# Minibinder design against PTS sugar transporter subunit IIA

The target is PTS sugar transporter subunit IIA from Neobacillus.

Target sequence: MFSRFKKSPTNSEELFAPVNGDVVEITEVPDVVFSQKMMGDGFGIIPKDGRVLSPVEGKIVQIFPTKHALGIETKSGLELLIHIGLETVTLKGEGYDVIVSEGQSVKVGDPLVNVDLQLLEEHSLEIITPVVITNFADKVKRLHVTTEGTVSAGQAIAIVELN

Starting binder sequence: EEEEEKELKKIIKFLEKLEEEYKDDEEIAKILKKIKEALENGDSPEDVIKLLKEALEIIKKKGKSNVFTAVYLMYKFMEKLKKENQ

Modelled complex:
């Protein structure tokens, strides 16, 4: 349902869960780069399985060479970073099966990456996955995380009020 | 141009925070400080990119993916500036 049709929109955009998992506040991510919002505001999600789906409609603008993170730009100009696990660059891409390419358009729920969570856990690596808006200060008036705890991939979990 | 200068100032402040966070890792702290000083001195995008690539290799070898991600984004921003100035 289009917000401009039934409810005159606040200038807003929804974020959806990228995995089956548990949503936590970004401040609970055990790394200061994320927890102090140095990379922008957002949320963390602790995945139950490794099927990572797009949390937004947009375009893939960045696939990191170590495959642990992806950047997506929405049509409204939000720049999202999905960072799958912590301290995983030592795997040099092992365990990350990237399905998309840079420049590819995606819709909410489109598959992005299959991640071998068992491999990460065998190396004692954190699987918590920050999702942050890297241009938050420039584009976002308010982020409201509407759901905490257990969610299904593709479930609406946050509303971004744009400037 | 005003937006680019604003972004560079944000990057410098970000590097200050990272340098403090990683002060106990001498190798990481040194390269982050070099990058910050290069930006403060107005060094060319090419020179800053060289330092950022060095930092990425050091950080990757030490397994610090979160700071790797941050520095990689700085690198991509500087590559954009280099291309726009050519």

All structures and binding outcomes here come from computational prediction, and none has been measured.

Mutant 1. S65P+N66Q reduces predicted binding relative to the starting design, the initial parent sequence. In the parent, both residues lie in binder helix 4: S65 hydrogen-bonds to the backbone of target E87 and T88, and N66 to target D31. The mutant cannot be placed reliably on the target. Proline has no hydroxyl to offer and glutamine is longer than asparagine, so either change could disrupt these bonds.

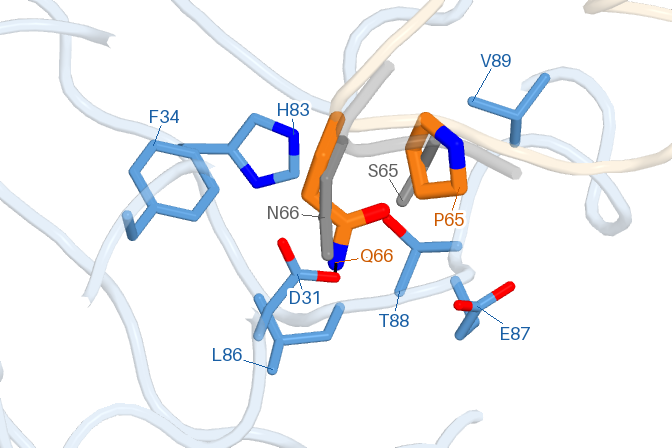
S65P+N66Q near target D31, E87 and T88, with old side chains in gray, new ones in orange and target residues in blue. The close-ups each come from a single predicted structure, whose polar contacts are dashed; the discussion ignores those that don't recur across predictions.

Mutant 2. E21D+Y22W+F68L ranks lower, and its binding mode is uncertain. In the parent sequence, binder E21 in helix 1 rests on target V32, its neighbor Y22 has no consistent partner, and binder F68 in helix 4 lies against target H68 and V89. Losing that aromatic ring may matter, although the helix 1 mutations could also contribute.

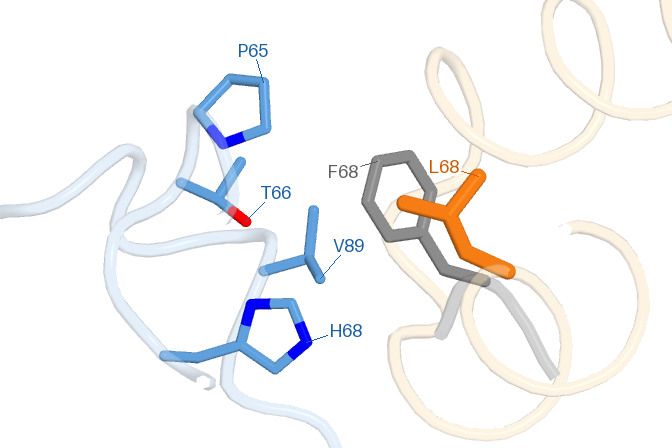
F68L beside target P65, T66, H68 and V89.

Mutant 3. F14Q+N66S greatly improves predicted binding. In binder helix 1, F14 lies on target M38 and M39, whereas Q14 hydrogen-bonds to the M38 backbone. Binder S66 keeps the hydrogen bond to target D31 and the packing against V33 and F34 with a shorter side chain, and binder T69 now reaches target M39. Less bulk may let the helices settle closer, though the two effects cannot be separated. This mutant becomes the parent sequence.

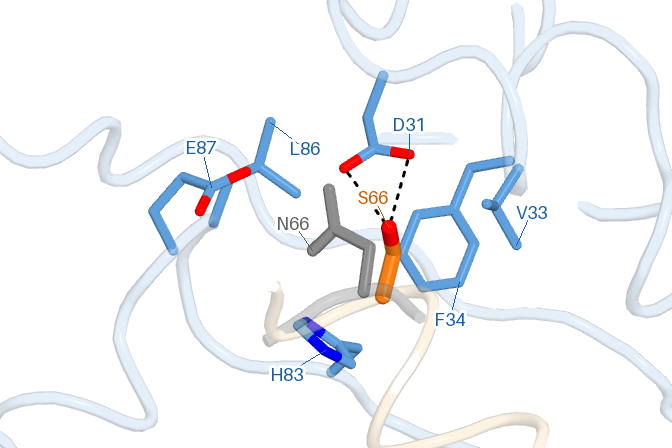
N66S with target D31, V33 and F34.

Mutant 4. F68Y+L73H+K76L, all in binder helix 4, comes out behind in the prediction. Binder Y68 keeps the contacts with target H68 and V89, and L76 sits more closely against target Q62 than the lysine does. Binder H73, however, leaves target F64 for M39 and T134, while binder T69 loses target M39 and Y72 loses Q62. Giving up a hydrophobic partner for the F64 ring is one plausible cost.

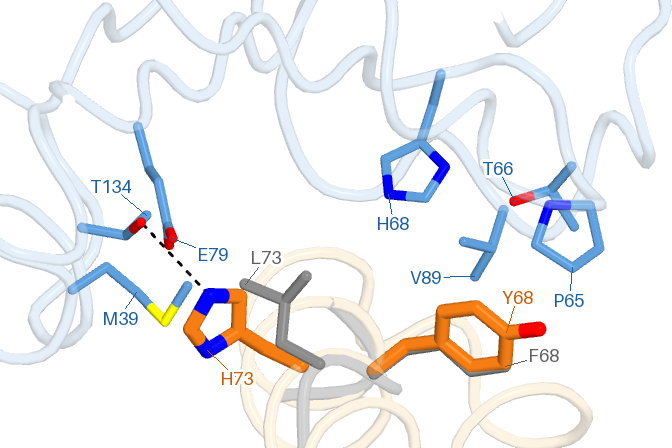
F68Y+L73H among target M39, H68, V89 and T134.

Mutant 5. K10M+A70W is predicted to impair binding severely, and no dependable complex emerges. In the parent sequence, binder K10 in helix 1 only grazes target T134 and N135, while A70 in helix 4 sits directly against target M39. A space that suits a methyl group probably cannot hold an indole, although removing the lysine's charge may play a part.

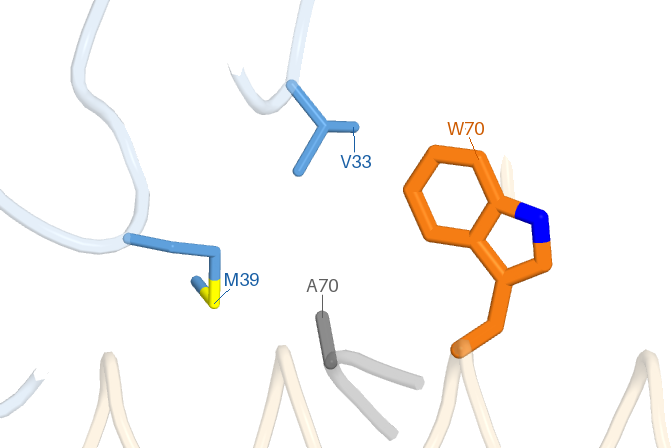
A70W next to target V33 and M39.

Mutant 6. With K17L+K64N+Y72H, predicted binding is reduced. Binder K17 in helix 1 lies along target M38, which leucine hardly reaches. In the loop before helix 4, binder N64 loses the lysine's faint contact with target E87. Binder H72 stays on target F64 and P65 and trades packing against Q62 for a hydrogen bond. That bond apparently does not make up for the shorter side chains.

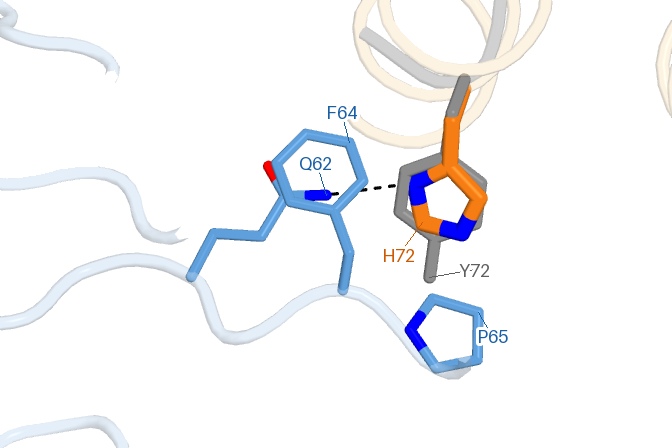
Y72H facing target Q62, F64 and P65.

Mutant 7. E21A+K60F+T69D ranks higher. Binder position 21 shifts from target V32 to M38. In helix 3, binder F60 covers target T66, V89 and K92, where lysine meets only V89. In helix 4, binder D69 keeps the threonine's hydrogen bonds to target H68 and H83 but no longer touches M39. Elsewhere, binder K10, L18 and F68 gain packing against target D138, V33 and F64 respectively, and binder S65 loses its bond to target E87. A carboxylate should suit the two histidines, and the new ring covers more surface, but neither change is tested alone. All three mutations enter the parent sequence.

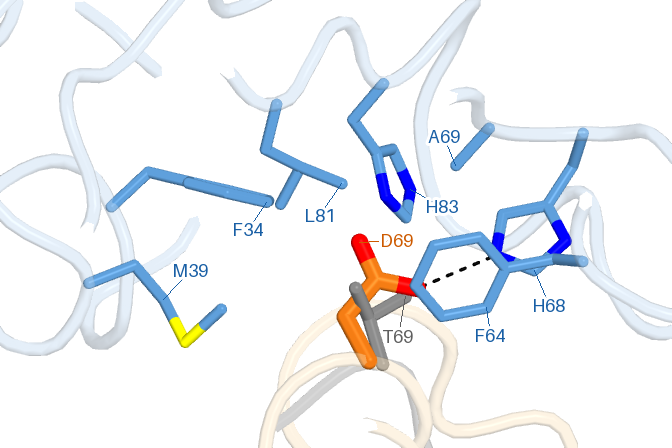
T69D surrounded by target F64, H68, L81 and H83.

Mutant 8. K10N+L18H+F68Y lowers predicted binding. Binder K10 forms a salt bridge with target D138, whereas N10 has no stable contact. Binder H18 adds target M38 to its contact with V33, and Y68 keeps the phenylalanine's partners except target P65. Along helix 1, binder Q14 and K17 both lose their hold on target M38, and E7 no longer sits near the like charge of D138. A loosened helix 1 is a likely explanation.

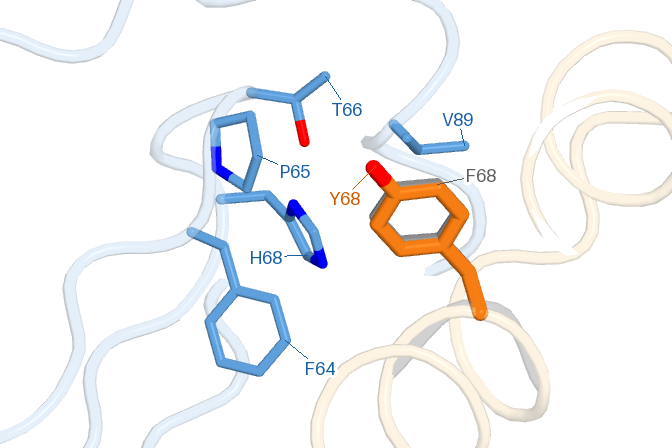
F68Y against target F64, P65, H68 and V89.

Mutant 9. K10H+F68I+Y72T falls far behind in the prediction, with no trustworthy placement on the target. In the parent sequence, binder F68 and Y72 lie a helical turn apart and together cover target Q62, F64, P65, H68 and V89. Short, beta-branched side chains probably cannot span this surface, and they favor helices less. Histidine is also a poor substitute for binder K10 in the salt bridge to target D138.

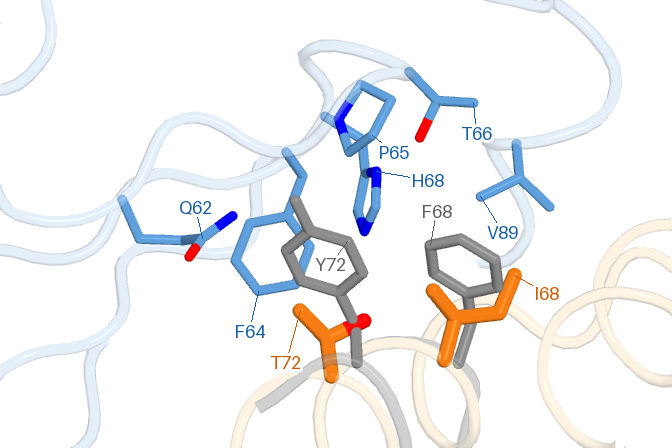
F68I+Y72T over target Q62, F64, P65, H68 and V89.

Mutant 10. For K17E+S66E+L73R, predicted binding is sharply reduced and the model finds no convincing pose. The mutations replace the binder residues that meet target M38, D31 and F64, respectively. Glutamate at binder position 66 would bring a negative charge to the aspartate that accepts the serine's hydrogen bond. Repulsion there is plausible, as is a cost from swapping binder L73 for a charged residue.

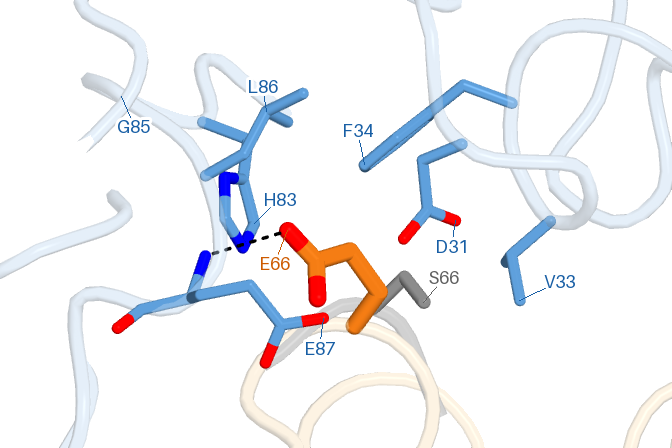
S66E close to target D31, V33 and F34.

Mutant 11. K34R+K64I ranks much lower. Binder position 34, in helix 2, makes no regular target contact with either side chain. In the loop, binder K64 brushes target E87 and V89, and I64 brushes only V89. These small differences do not explain so large a drop. An effect on loop shape or the loss of a weak attraction to target E87 is possible.

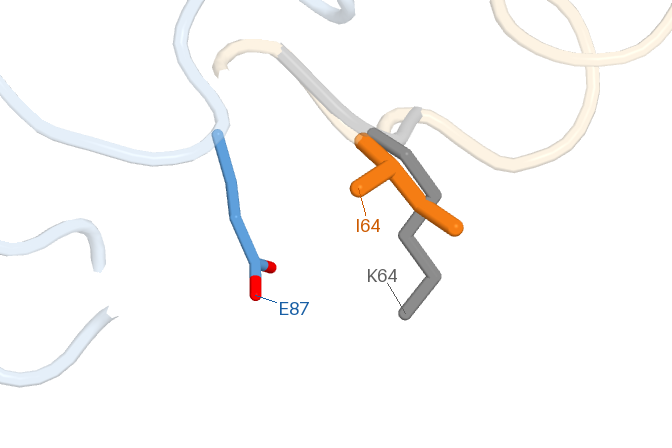
K64I near target E87.

Mutant 12. G63Y+F68Y is predicted to impair binding strongly. Binder G63, in the same loop, lies just within reach of target E87, V89 and T90, and tyrosine there settles on T90. Binder Y68 retains only target H68, losing F64, P65 and V89. Since Y68 keeps more of its contacts in mutants 4 and 8, replacing the flexible glycine may be what displaces helix 4.

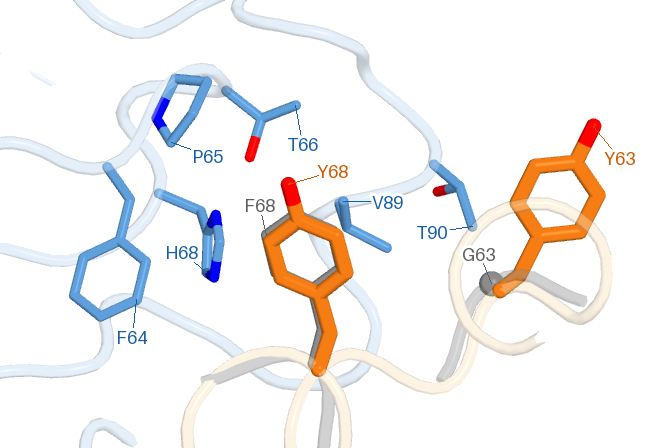
G63Y+F68Y with target F64, H68, V89 and T90.

Mutant 13. Q14M+L18Q+K76G comes out far behind, and its position on the target is unresolved. Methionine cannot reproduce the hydrogen bond from binder Q14 to the target M38 backbone. Glutamine puts a polar group where binder L18 meets target V33. Glycine removes the side chain with which binder K76 reaches target Q62, and may destabilize helix 4. Any of these could contribute.

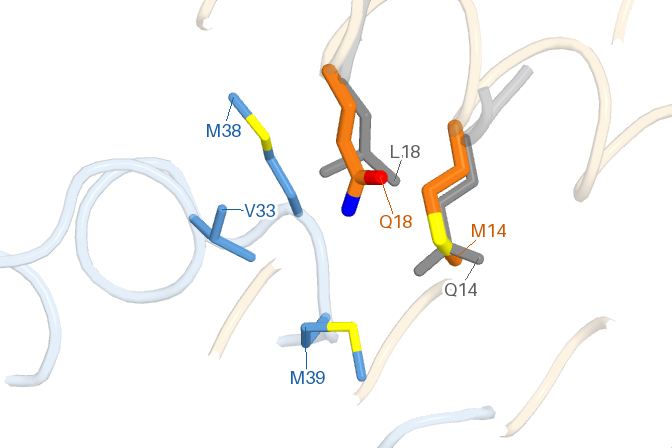
Q14M+L18Q alongside target V33, M38 and M39.

Mutant 14. A70I+L73R greatly reduces predicted binding. Binder I70 touches target V33 as well as M39, and R73 leaves target F64 to form a salt bridge with E79 and a hydrogen bond with T134. Binder Y22, K64 and S65 also gain contacts, with target V32, E87 and H83 respectively. In helix 1, however, binder K10, K17 and L18 lose their packing against target D138, M38 and V33. The larger side chains seem to shift the binder, at a cost the new polar bonds do not repay.

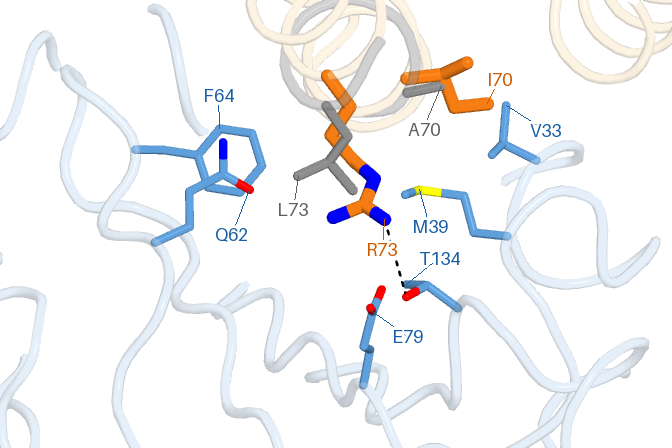
A70I+L73R among target V33, M39, F64, E79 and T134.

Mutant 15. F68N+K76T ranks far below the parent sequence. Binder N68 only skims target F64, H68 and V89, which phenylalanine packs against, and T76 scarcely reaches target Q62. Both mutations shorten side chains on the contact face of helix 4. The result fits a need for a broad ring at binder position 68, although the threonine may share responsibility.

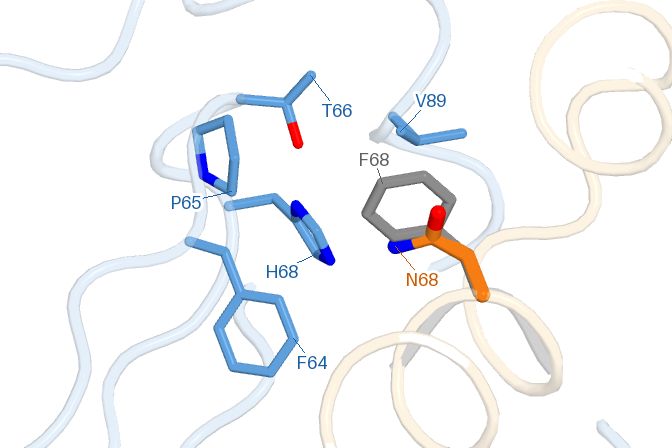
F68N opposite target F64, H68 and V89.

Mutant 16. With K17R+V67L+F68Y, predicted binding is improved. Binder R17 keeps the lysine's packing against target M38 and adds a hydrogen bond to the backbone of target Q36. Binder L67, like valine, makes only slight contact with target V33, though leucine generally favors a helix more. Binder Y68 holds target F64, H68 and V89 but not P65. The arginine's extra bond is the most visible gain, and the presence of F68Y in three lower-ranked mutants suggests that tyrosine is tolerated without necessarily helping. All three mutations are carried into the parent sequence.

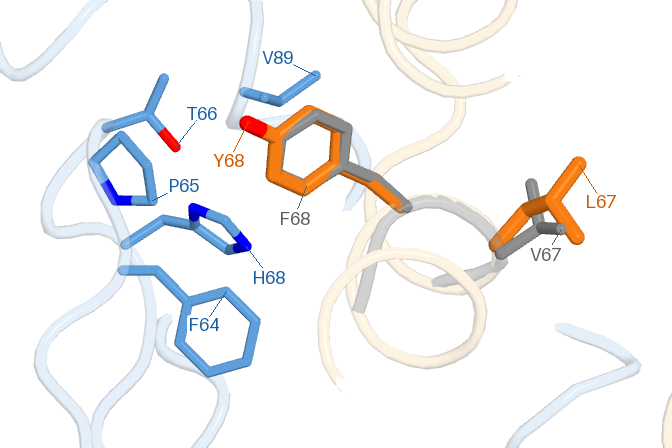
V67L+F68Y beside target F64, P65, H68 and V89.

Mutant 17. A21Y+Y68R+L73I is predicted to impair binding heavily, and it yields no reliable complex. Tyrosine adds considerable bulk where binder A21 meets target M38. Arginine replaces the ring of binder Y68 with a flexible, charged chain facing target F64, H68 and V89. Isoleucine remains hydrophobic but changes the shape that binder L73 presents to target F64. Their individual effects are unknown.

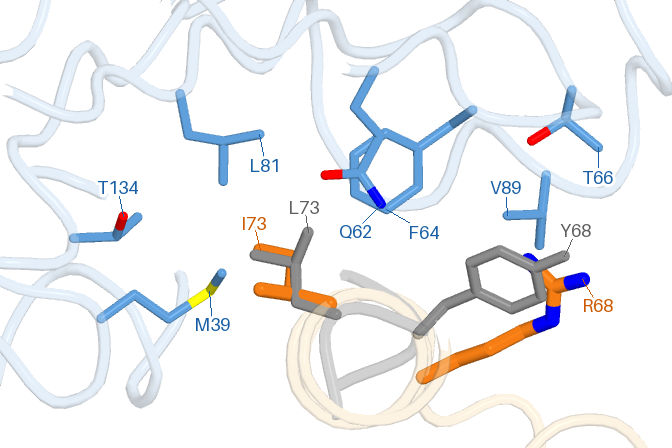
Y68R+L73I near target M39, F64 and V89.

The best design is mutant 16, which carries F14Q+K17R+E21A+K60F+N66S+V67L+F68Y+T69D relative to the start. It ranks far higher than the starting design, and its interface is predicted with confidence.

Final binder sequence: EEEEEKELKKIIKQLERLEEAYKDDEEIAKILKKIKEALENGDSPEDVIKLLKEALEIIFKKGKSSLYDAVYLMYKFMEKLKKENQ

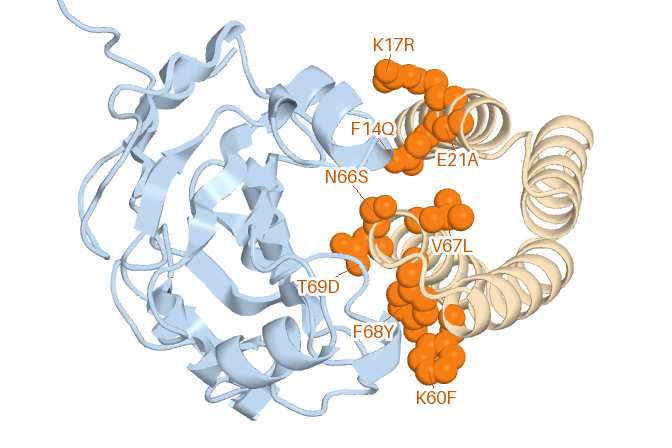
The final complex, with the target in pale blue, the binder in pale orange and side chains that differ from the start as orange spheres.

The predictions favor a binder whose helix 4 carries the center of the interface. Aspartate at binder position 69 hydrogen-bonds to target H68 and H83, with threonine also able to do so. Aromatic rings at 68 and 72 and leucine at 73 surround target F64, and phenylalanine at 60 extends the cover across target T66, V89 and K92. Small side chains are favored where the chains come close: serine at binder 65 for the backbone of target T88 and V89, serine at 66 for target D31, and alanine at 70 for target M39. Lysine at binder 76 reaches target Q62.

In binder helix 1, the predictions favor lysine at 10 opposite target D138, and glutamine at 14 and arginine at 17 to bond with the backbone of target M38 and Q36. Leucine at binder 18 and alanine at 21 supply nonpolar contact with target V33 and M38.

The predictions disfavor mutants with a nonaromatic residue at binder 68, more bulk at 70, a long or acidic side chain at 66, or replacements for K10, L73 and the loop residues G63 and K64. New polar bonds at the rim do not appear to compensate for lost packing. Because every mutant combines mutations, these preferences for individual positions remain inferences.